Side-chain changes in a minibinder against a DUF4160 domain-containing protein

The target was a bacterial DUF4160 domain-containing protein, and the sequence used may represent just one domain of it. The binding site combined one face of a helix with neighbouring strands and loops.

Target sequence: MPTISMFYGMIIRMYCAPKEHNPPHFHVYYQDYTAVIDIRSGELTEGKLPSKQLKLILAWAEIR

Starting binder, 94 residues: DEEEEEELLQLLMTVAILLVDYGDEETADRVAEALRRDREAFIRVVYEVIRELVKRNPELADKIKEILEQFKDAGSEEVRRVVERMMEIIEEAQ

This is the structural model for those sequences.
């Protein structure tokens, strides 16, 4: 089951089986934006987020 | 305890996302940097940013209070204490 985190106006769903070749990642939904962030690299790999929210979610991903 | 840390992080991130929405790029940098440093720095910066932004954007006070209502009955004493502190800061800034 993916882990779901919900922050005011932002929904994060974690899709990953950490034991296999597929690296862990987040799907982030914010307003009309959709983005995918690679947890290990901390990089946006698909989609787009406004720069301010991206800064915060990348910091959050780093400390998780 | 891990569940208490998750509840606190949920509160802080929920408020932080709202604050970043109202703030500028420098505000987002401050908040993100504090989160990377440690929990105490993050809490302190969130408090500072609440005070600054509520003074400039009075409508933000009600939005933050709405979030705090969701956490006021939290099981964790630390989360309840942070909620109370945020409420105090909002009232002081208004």
């Amino acid at each position: 089951m993916p882990t779901i985190s919900m922050f005011y106006g932002m929904i994060i769903r974690m899709y990953c089986a950490p034991k296999e070749h597929n690296p862990p990642h987040f799907h982030v939904y914010y307003q009309d934006y959709t983005a995918v962030i690679d947890i290990r690299s901390g990089e946006l790999t698909e989609g787009k987020l406004p720069s301010k929210q991206l800064k915060l979610i990348l910091a959050w991903a780093e400390i998780r | 305890d891990e569940e208490e840390e998750e509840e606190l992080l949920q509160l802080l991130m929920t408020v932080a996302i709202l604050l970043v929405d109202y703030g500028d790029e420098e505000t987002a940098d401050r908040v993100a940097e504090a989160l990377r440093r440690d929990r105490e720095a993050f809490i302190r910066v969130v408090y500072e940013v609440i005070r600054e932004l509520v003074k400039r954007n009075p409508e933000l006070a009600d939005k933050i209070k709405e979030i705090l209502e969701q956490f006021k009955d939290a099981g964790s004493e630390e989360v309840r204490r942070v909620v109370e502190r945020m409420m105090e800061i909002i009232e002081e800034a208004q």

All structures and outcomes described here were computed, and none was measured in an experiment.

In the starting model, the binder met the site with its first two helices. From helix 1, Gln10, Met13, Thr14, Ile17 and Leu18 covered a hydrophobic patch around the target's Phe7, Tyr8 and Leu56. From helix 2, Leu35 rested on the target's Ala59, Trp60 and Ile63. Salt bridges lined the edge, joining binder Glu25 and Asp29 to target Lys55, binder Arg36 to target Glu62, and binder Glu6 to target Arg64. Each step was made on the current lead, meaning the best design up to that point, and compared with it.

1. According to the prediction, p.Glu5Ser, p.Thr14Ser and p.Leu35Met made the binder no better or worse at holding the target. Met35 covered the target's Ala59, Trp60 and Ile63 as leucine had, and also reached Leu56, so a flexible hydrophobic chain of similar size seemed acceptable there. Ser14, lacking threonine's methyl group, only grazed target Phe7 and Tyr8, and binder position 5 made no lasting contact either way. The starting design remained the current lead.

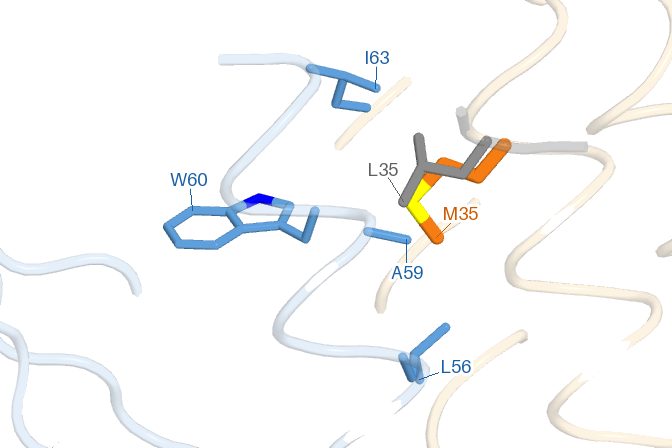
Binder p.Leu35Met, with the old side chain in gray, the new one in orange, and target Leu56, Ala59, Trp60 and Ile63 in blue. In every panel, a dashed line is a polar contact in that particular model; the discussion ignores those that don't recur across predictions.

2. Modelling of p.Met13Gly with p.Leu35Val placed the variant below the current lead. Met13 had lain across the target's Phe7, Leu56 and Trp60, whereas glycine scarcely reached Trp60. The shorter Val35 kept target Ala59 and Ile63 but lost Trp60. Thinner hydrophobic packing was the likely cost, and both new residues also suit a helix less well, though their shares could not be separated.

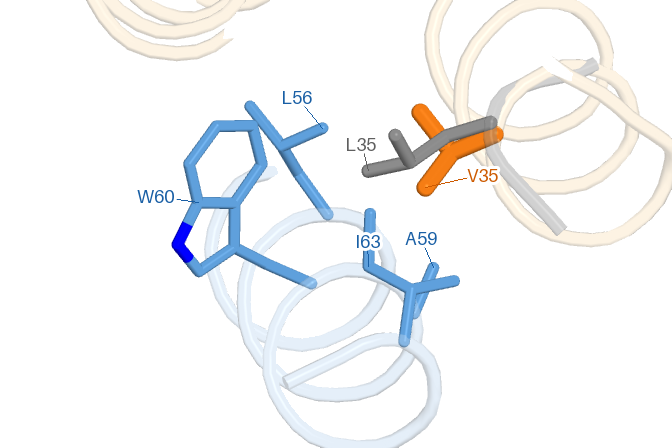
Binder p.Leu35Val beside target Leu56, Ala59, Trp60 and Ile63.

3. The predicted effect of p.Glu6Ser, p.Val20Ala and p.Arg36Ser was weaker binding. The two serines gave up the salt bridges to target Arg64 and Glu62, and Ser36 was too short to lie along target Ala59 as arginine had. Ala20, late in helix 1, kept valine's contacts with target Lys52 and Gln53. That cast suspicion on the serines, without isolating either.

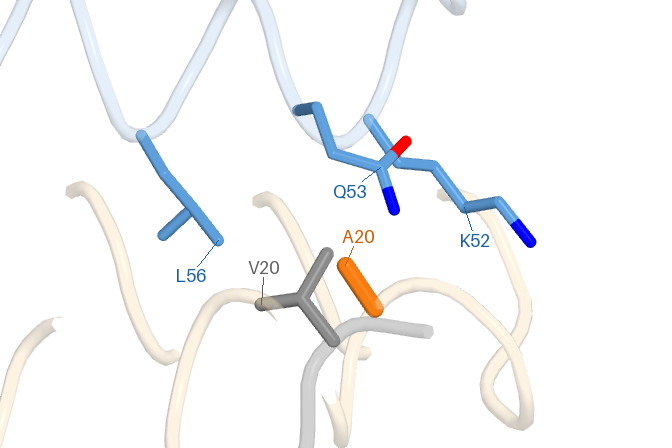
Binder p.Val20Ala beside target Lys52, Gln53 and Leu56.

4. The takeaway for p.Glu6Met, p.Arg39Lys and p.Lys63Met was that computed binding held steady. The binder's Met6 exchanged the salt bridge to target Arg64 for a contact with target Pro2. In helix 4, its Met63 settled against target Tyr8, which lysine had only brushed, while position 39 in helix 3 stayed out of the interface. The Arg64 bridge therefore looked dispensable, or at least replaceable. None of these substitutions was kept.

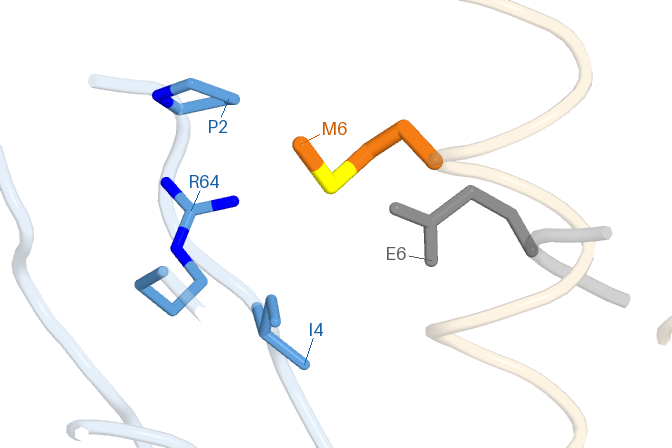
Binder p.Glu6Met with target Pro2, Ile4 and Arg64.

5. With p.Gln10Asn and p.Thr14Asn, the modelled interface was about as good as that of the current lead. Asn10, one methylene shorter than glutamine, lost the hydrogen bond to the backbone of target Met6 and most of the contact with Phe7. Where Thr14 had leaned on target Tyr8, Asn14 hydrogen-bonded to that residue's backbone and lay against target Phe7. The binder's Glu6 also lost its salt bridge. Gains and losses may have cancelled, or each may have been small, and the lead stayed as it was.

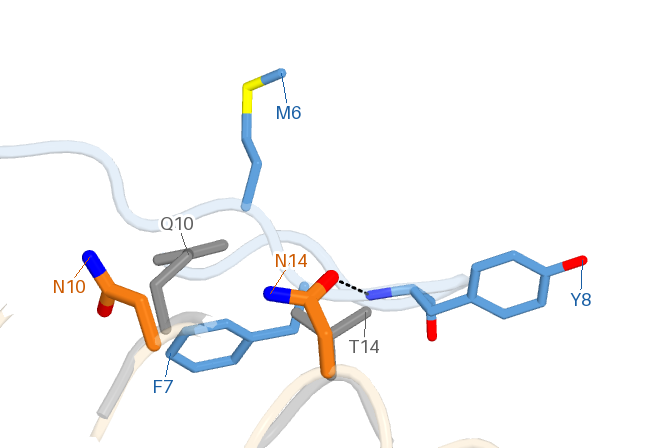
Binder p.Thr14Asn and p.Gln10Asn with target Met6, Phe7 and Tyr8.

6. For the variant carrying p.Thr14Asn and p.Ile17Ala, binding was predicted to improve. Asn14 again touched target Phe7 and bonded to the Tyr8 backbone, this time with binder Gln10 retained. Ile17 had contacted the target's Phe7, Met10 and Leu56, while Ala17 kept only Phe7, so its contacts alone did not explain a gain. A small, helix-favouring residue may have let helix 1 sit more comfortably, or the added hydrogen bond may have been what counted. Both substitutions were carried forward as the new lead.

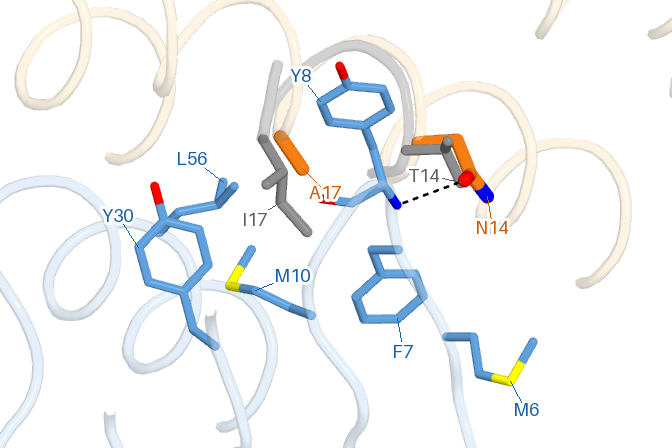
Binder p.Ile17Ala and p.Thr14Asn among target Phe7, Tyr8, Met10 and Leu56.

7. According to the prediction, p.Gln10Ala, p.Leu35Ser and p.Arg36Tyr made the binder far worse at holding the target. Ala10 let go of target Met6 and Phe7. The small, polar Ser35 hardly reached the hydrophobic surface that leucine had covered. Tyr36 still lay on target Ala59 and Glu62 but, being uncharged, could not form the salt bridge. The result echoed the earlier setbacks involving binder positions 35 and 36, although all three losses came together.

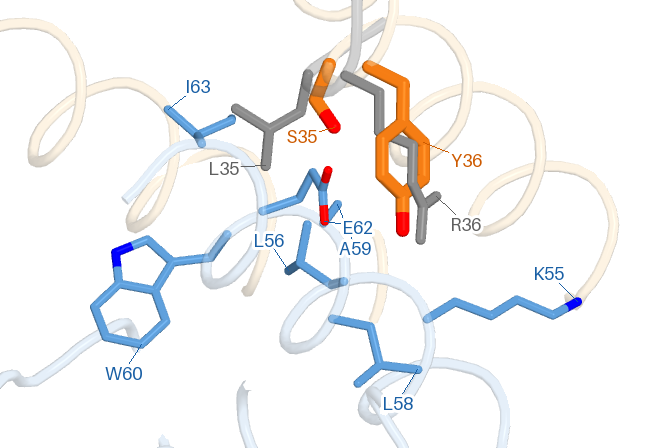
Binder p.Arg36Tyr and p.Leu35Ser with target Ala59, Trp60, Glu62 and Ile63.

8. Modelling of p.Val20Arg, p.Glu25Gln and p.Leu35Tyr placed the variant far below the current lead. No reliable bound arrangement emerged, so any explanation had to rest on the old contacts. Arg20 would bring a positive charge next to target Lys52, where valine had sat, and Gln25 would remove a charge paired with target Lys55. Tyr35 might be too bulky and rigid for leucine's place beside target Trp60.

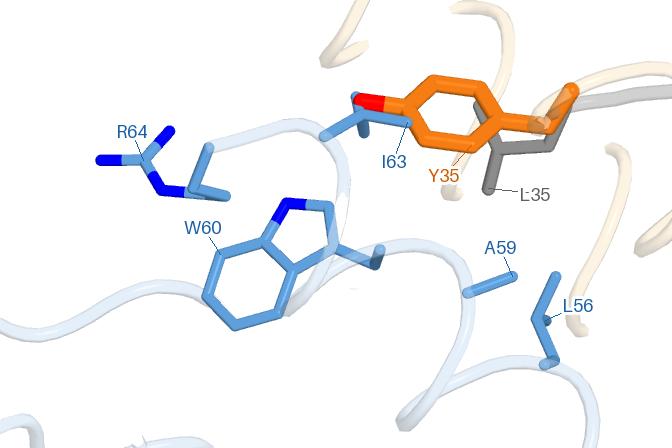
Binder p.Leu35Tyr, with the variant superimposed on the earlier design's pose, beside target Leu56, Ala59, Trp60 and Ile63.

9. The expected effect of p.Leu11Phe, p.Ala17Gly and p.Ile67Val was neither stronger nor weaker binding. Gly17 lost alanine's contact with target Phe7 and only skimmed Tyr8 and Leu56. Meanwhile, binder Asn14 gained a hydrogen bond to the backbone of target Met6, and Val67 in helix 4 made fuller contact with target Tyr8 than isoleucine had. Binder position 11 stayed clear of the target. Position 17 apparently needed little bulk, but the lead was unchanged.

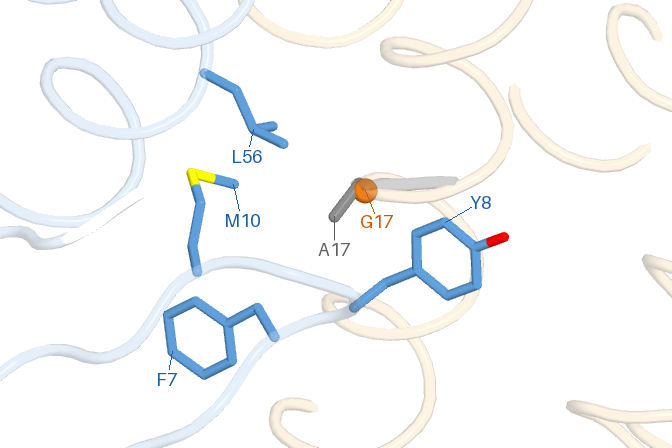
Binder p.Ala17Gly with target Phe7, Tyr8, Met10 and Leu56.

10. For p.Val46Ile with p.Gly75Pro, the upshot was that predicted binding held steady. Binder position 46 lay in helix 3 and position 75 in a loop, and neither engaged the target before or after. The extra bulk and the stiffer loop seemed to be tolerated, and neither was retained.

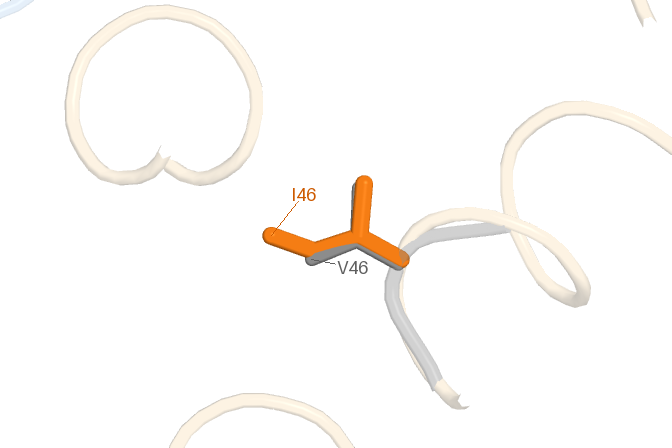
Binder p.Val46Ile, with no target residue near enough to be drawn.

11. With p.Asp21Glu, p.Tyr22Glu and p.Tyr47Glu, the modelled interface was better than that of the current lead. Glu21, near the end of helix 1, kept aspartate's hydrogen bond to target Tyr30 and the backbone hydrogen bond to target Lys52. Neither the adjacent position 22 nor position 47 in helix 3 held a contact with the target, before or after. The only addition was binder Ile67 settling against target Tyr8, so the contacts explained little. Extra negative charge may have suited a site bearing Lys52 and Lys55. All three substitutions passed into the new lead.

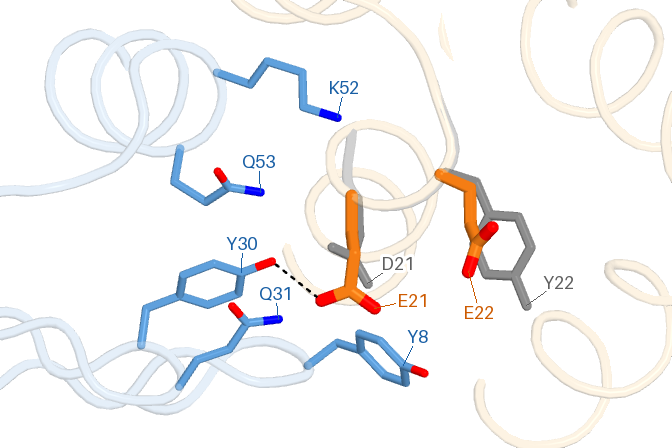
Binder p.Asp21Glu and p.Tyr22Glu with target Tyr8, Tyr30, Gln31, Lys52 and Gln53.

12. For the variant carrying p.Leu18Val, p.Ala32Leu and p.Leu35Ala, binding was predicted to deteriorate sharply. Val18 still met target Tyr8, but Ala35 lost target Ala59 and Trp60 and only grazed Ile63. One turn away on helix 2, the larger Leu32 contacted target Ala59 instead of Lys55. Binder Val20 also lost its backbone hydrogen bond to target Lys52. A gap at position 35 and added bulk at 32 may together have shifted the binder on the target helix.

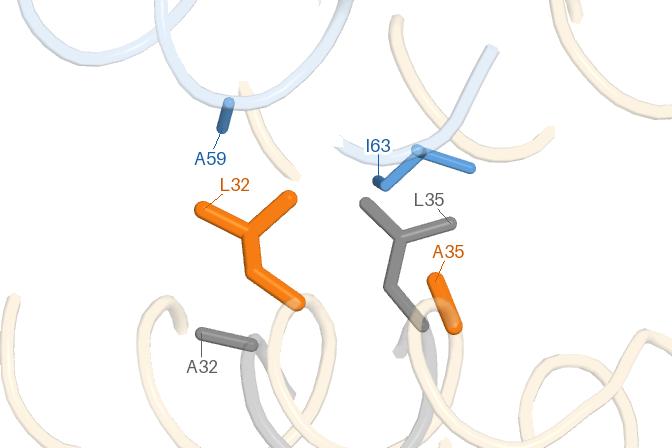
Binder p.Leu35Ala and p.Ala32Leu, with the old binder superimposed on the new pose, beside target Ala59 and Ile63.

13. According to the prediction, p.Asp1Ser, p.Glu5Arg and p.Glu66Ala left the binder no better or worse at holding the target. These positions, at the binder's amino terminus, early in helix 1 and in helix 4, had no persistent target contact in either form. Three acidic groups were removed without evident cost, which suggested that any benefit of negative charge depended on where it sat. The lead was retained.

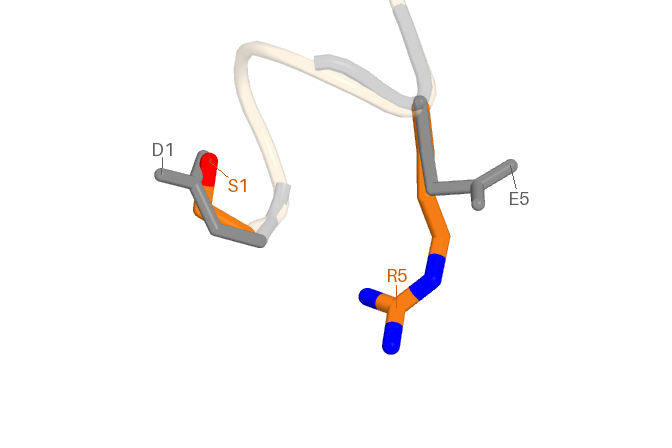
Binder p.Asp1Ser and p.Glu5Arg, with no target residue close enough to appear.

14. Modelling of p.Glu5Arg, p.Gln10Asp and p.Lys72Arg placed the variant level with the current lead, which it did not replace. Binder position 5 and loop position 72 remained outside the interface. Asp10 lost glutamine's hydrogen bond to the backbone of target Met6 and made only glancing contact with Met6 and Phe7. Glutamine's interactions thus seemed to contribute little, making it less likely that p.Gln10Ala had driven the large drop in step 7.

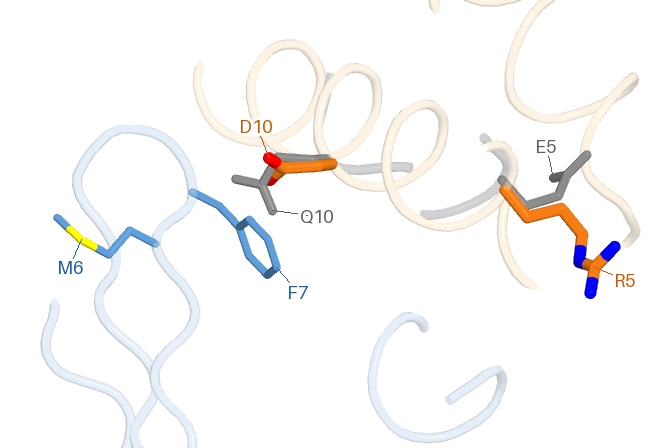
Binder p.Gln10Asp and p.Glu5Arg with target Met6 and Phe7.

15. The computed effect of p.Leu11Phe with p.Lys65Arg was that binding grew neither stronger nor weaker. Although position 11 lay on helix 1 among interface residues, neither leucine nor the larger phenylalanine engaged the target. The exchange at position 65 in helix 4 preserved the charge and likewise made no stable contact. Neither was carried forward.

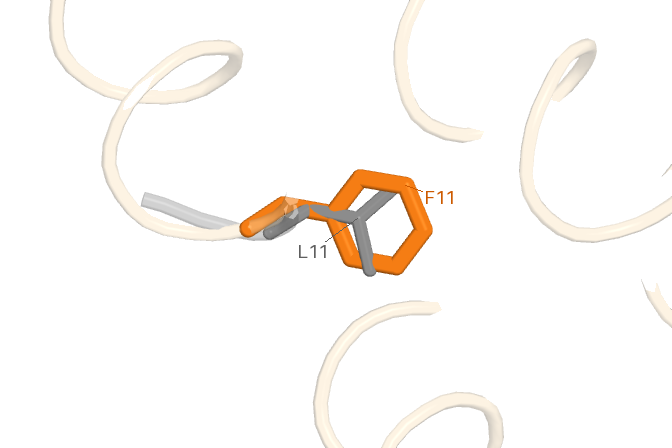
Binder p.Leu11Phe, with no target residue near enough to be shown.

16. The takeaway for p.Gln10Asp, p.Leu11Phe and p.Glu88Arg was that predicted binding held steady. Asp10 again lost the hydrogen bond to the backbone of target Met6, but here binder Asn14 picked one up, perhaps compensating. Binder position 11 and position 88 in helix 5 stayed out of contact, and the lead stood.

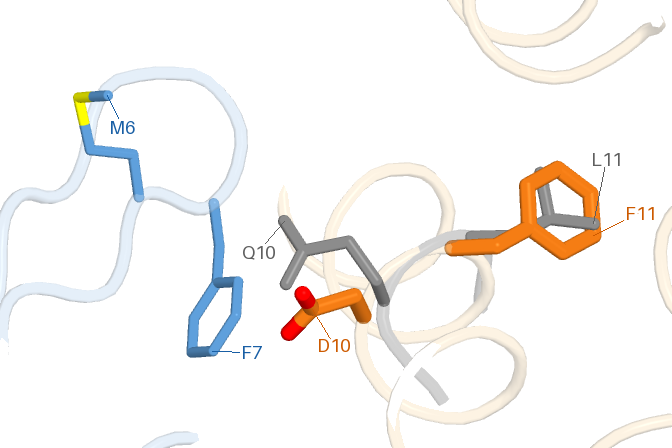
Binder p.Gln10Asp and p.Leu11Phe with target Met6 and Phe7.

The best design overall was the lead from step 11, carrying p.Thr14Asn, p.Ile17Ala, p.Asp21Glu, p.Tyr22Glu and p.Tyr47Glu. It was predicted to bind far better than the starting design, and its interface was modelled with confidence.

Final binder: DEEEEEELLQLLMNVAALLVEEGDEETADRVAEALRRDREAFIRVVEEVIRELVKRNPELADKIKEILEQFKDAGSEEVRRVVERMMEIIEEAQ

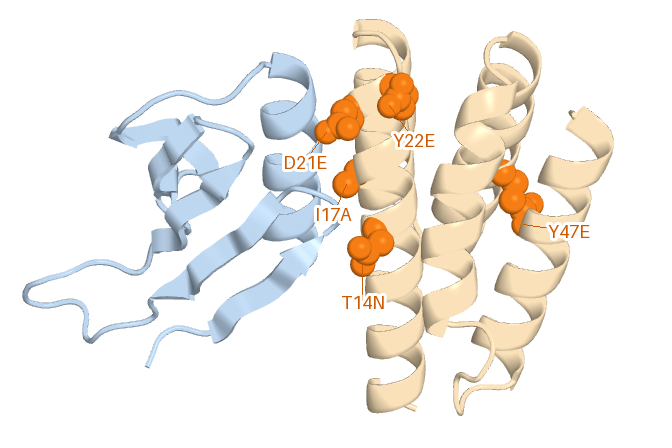
The whole final complex, with the target in pale blue, the binder in pale orange, and side chains that differ from the start as orange spheres.

Taken together, the predictions favoured a hydrophobic centre, with binder Met13 spanning the target's Phe7, Leu56 and Trp60, and leucine or methionine at binder position 35 covering the target's Ala59, Trp60 and Ile63. Beside target Phe7 and Tyr8, they favoured Asn14 for its hydrogen bond to the target backbone, paired with a small residue at 17. At the rim, the best design kept binder Glu25 and Asp29 against target Lys55, and binder Arg36 against target Glu62. Its Glu21, bonded to target Tyr30, was favoured as part of a set with Glu22 and Glu47. Binder positions 6 and 10 were more forgiving than their contacts suggested.

The changes to avoid, each seen only in combination, were a small, polar or aromatic residue at binder position 35, glycine at 13, extra bulk at 32, a positive charge beside target Lys52, and removal of the charges facing target Lys55 or Glu62.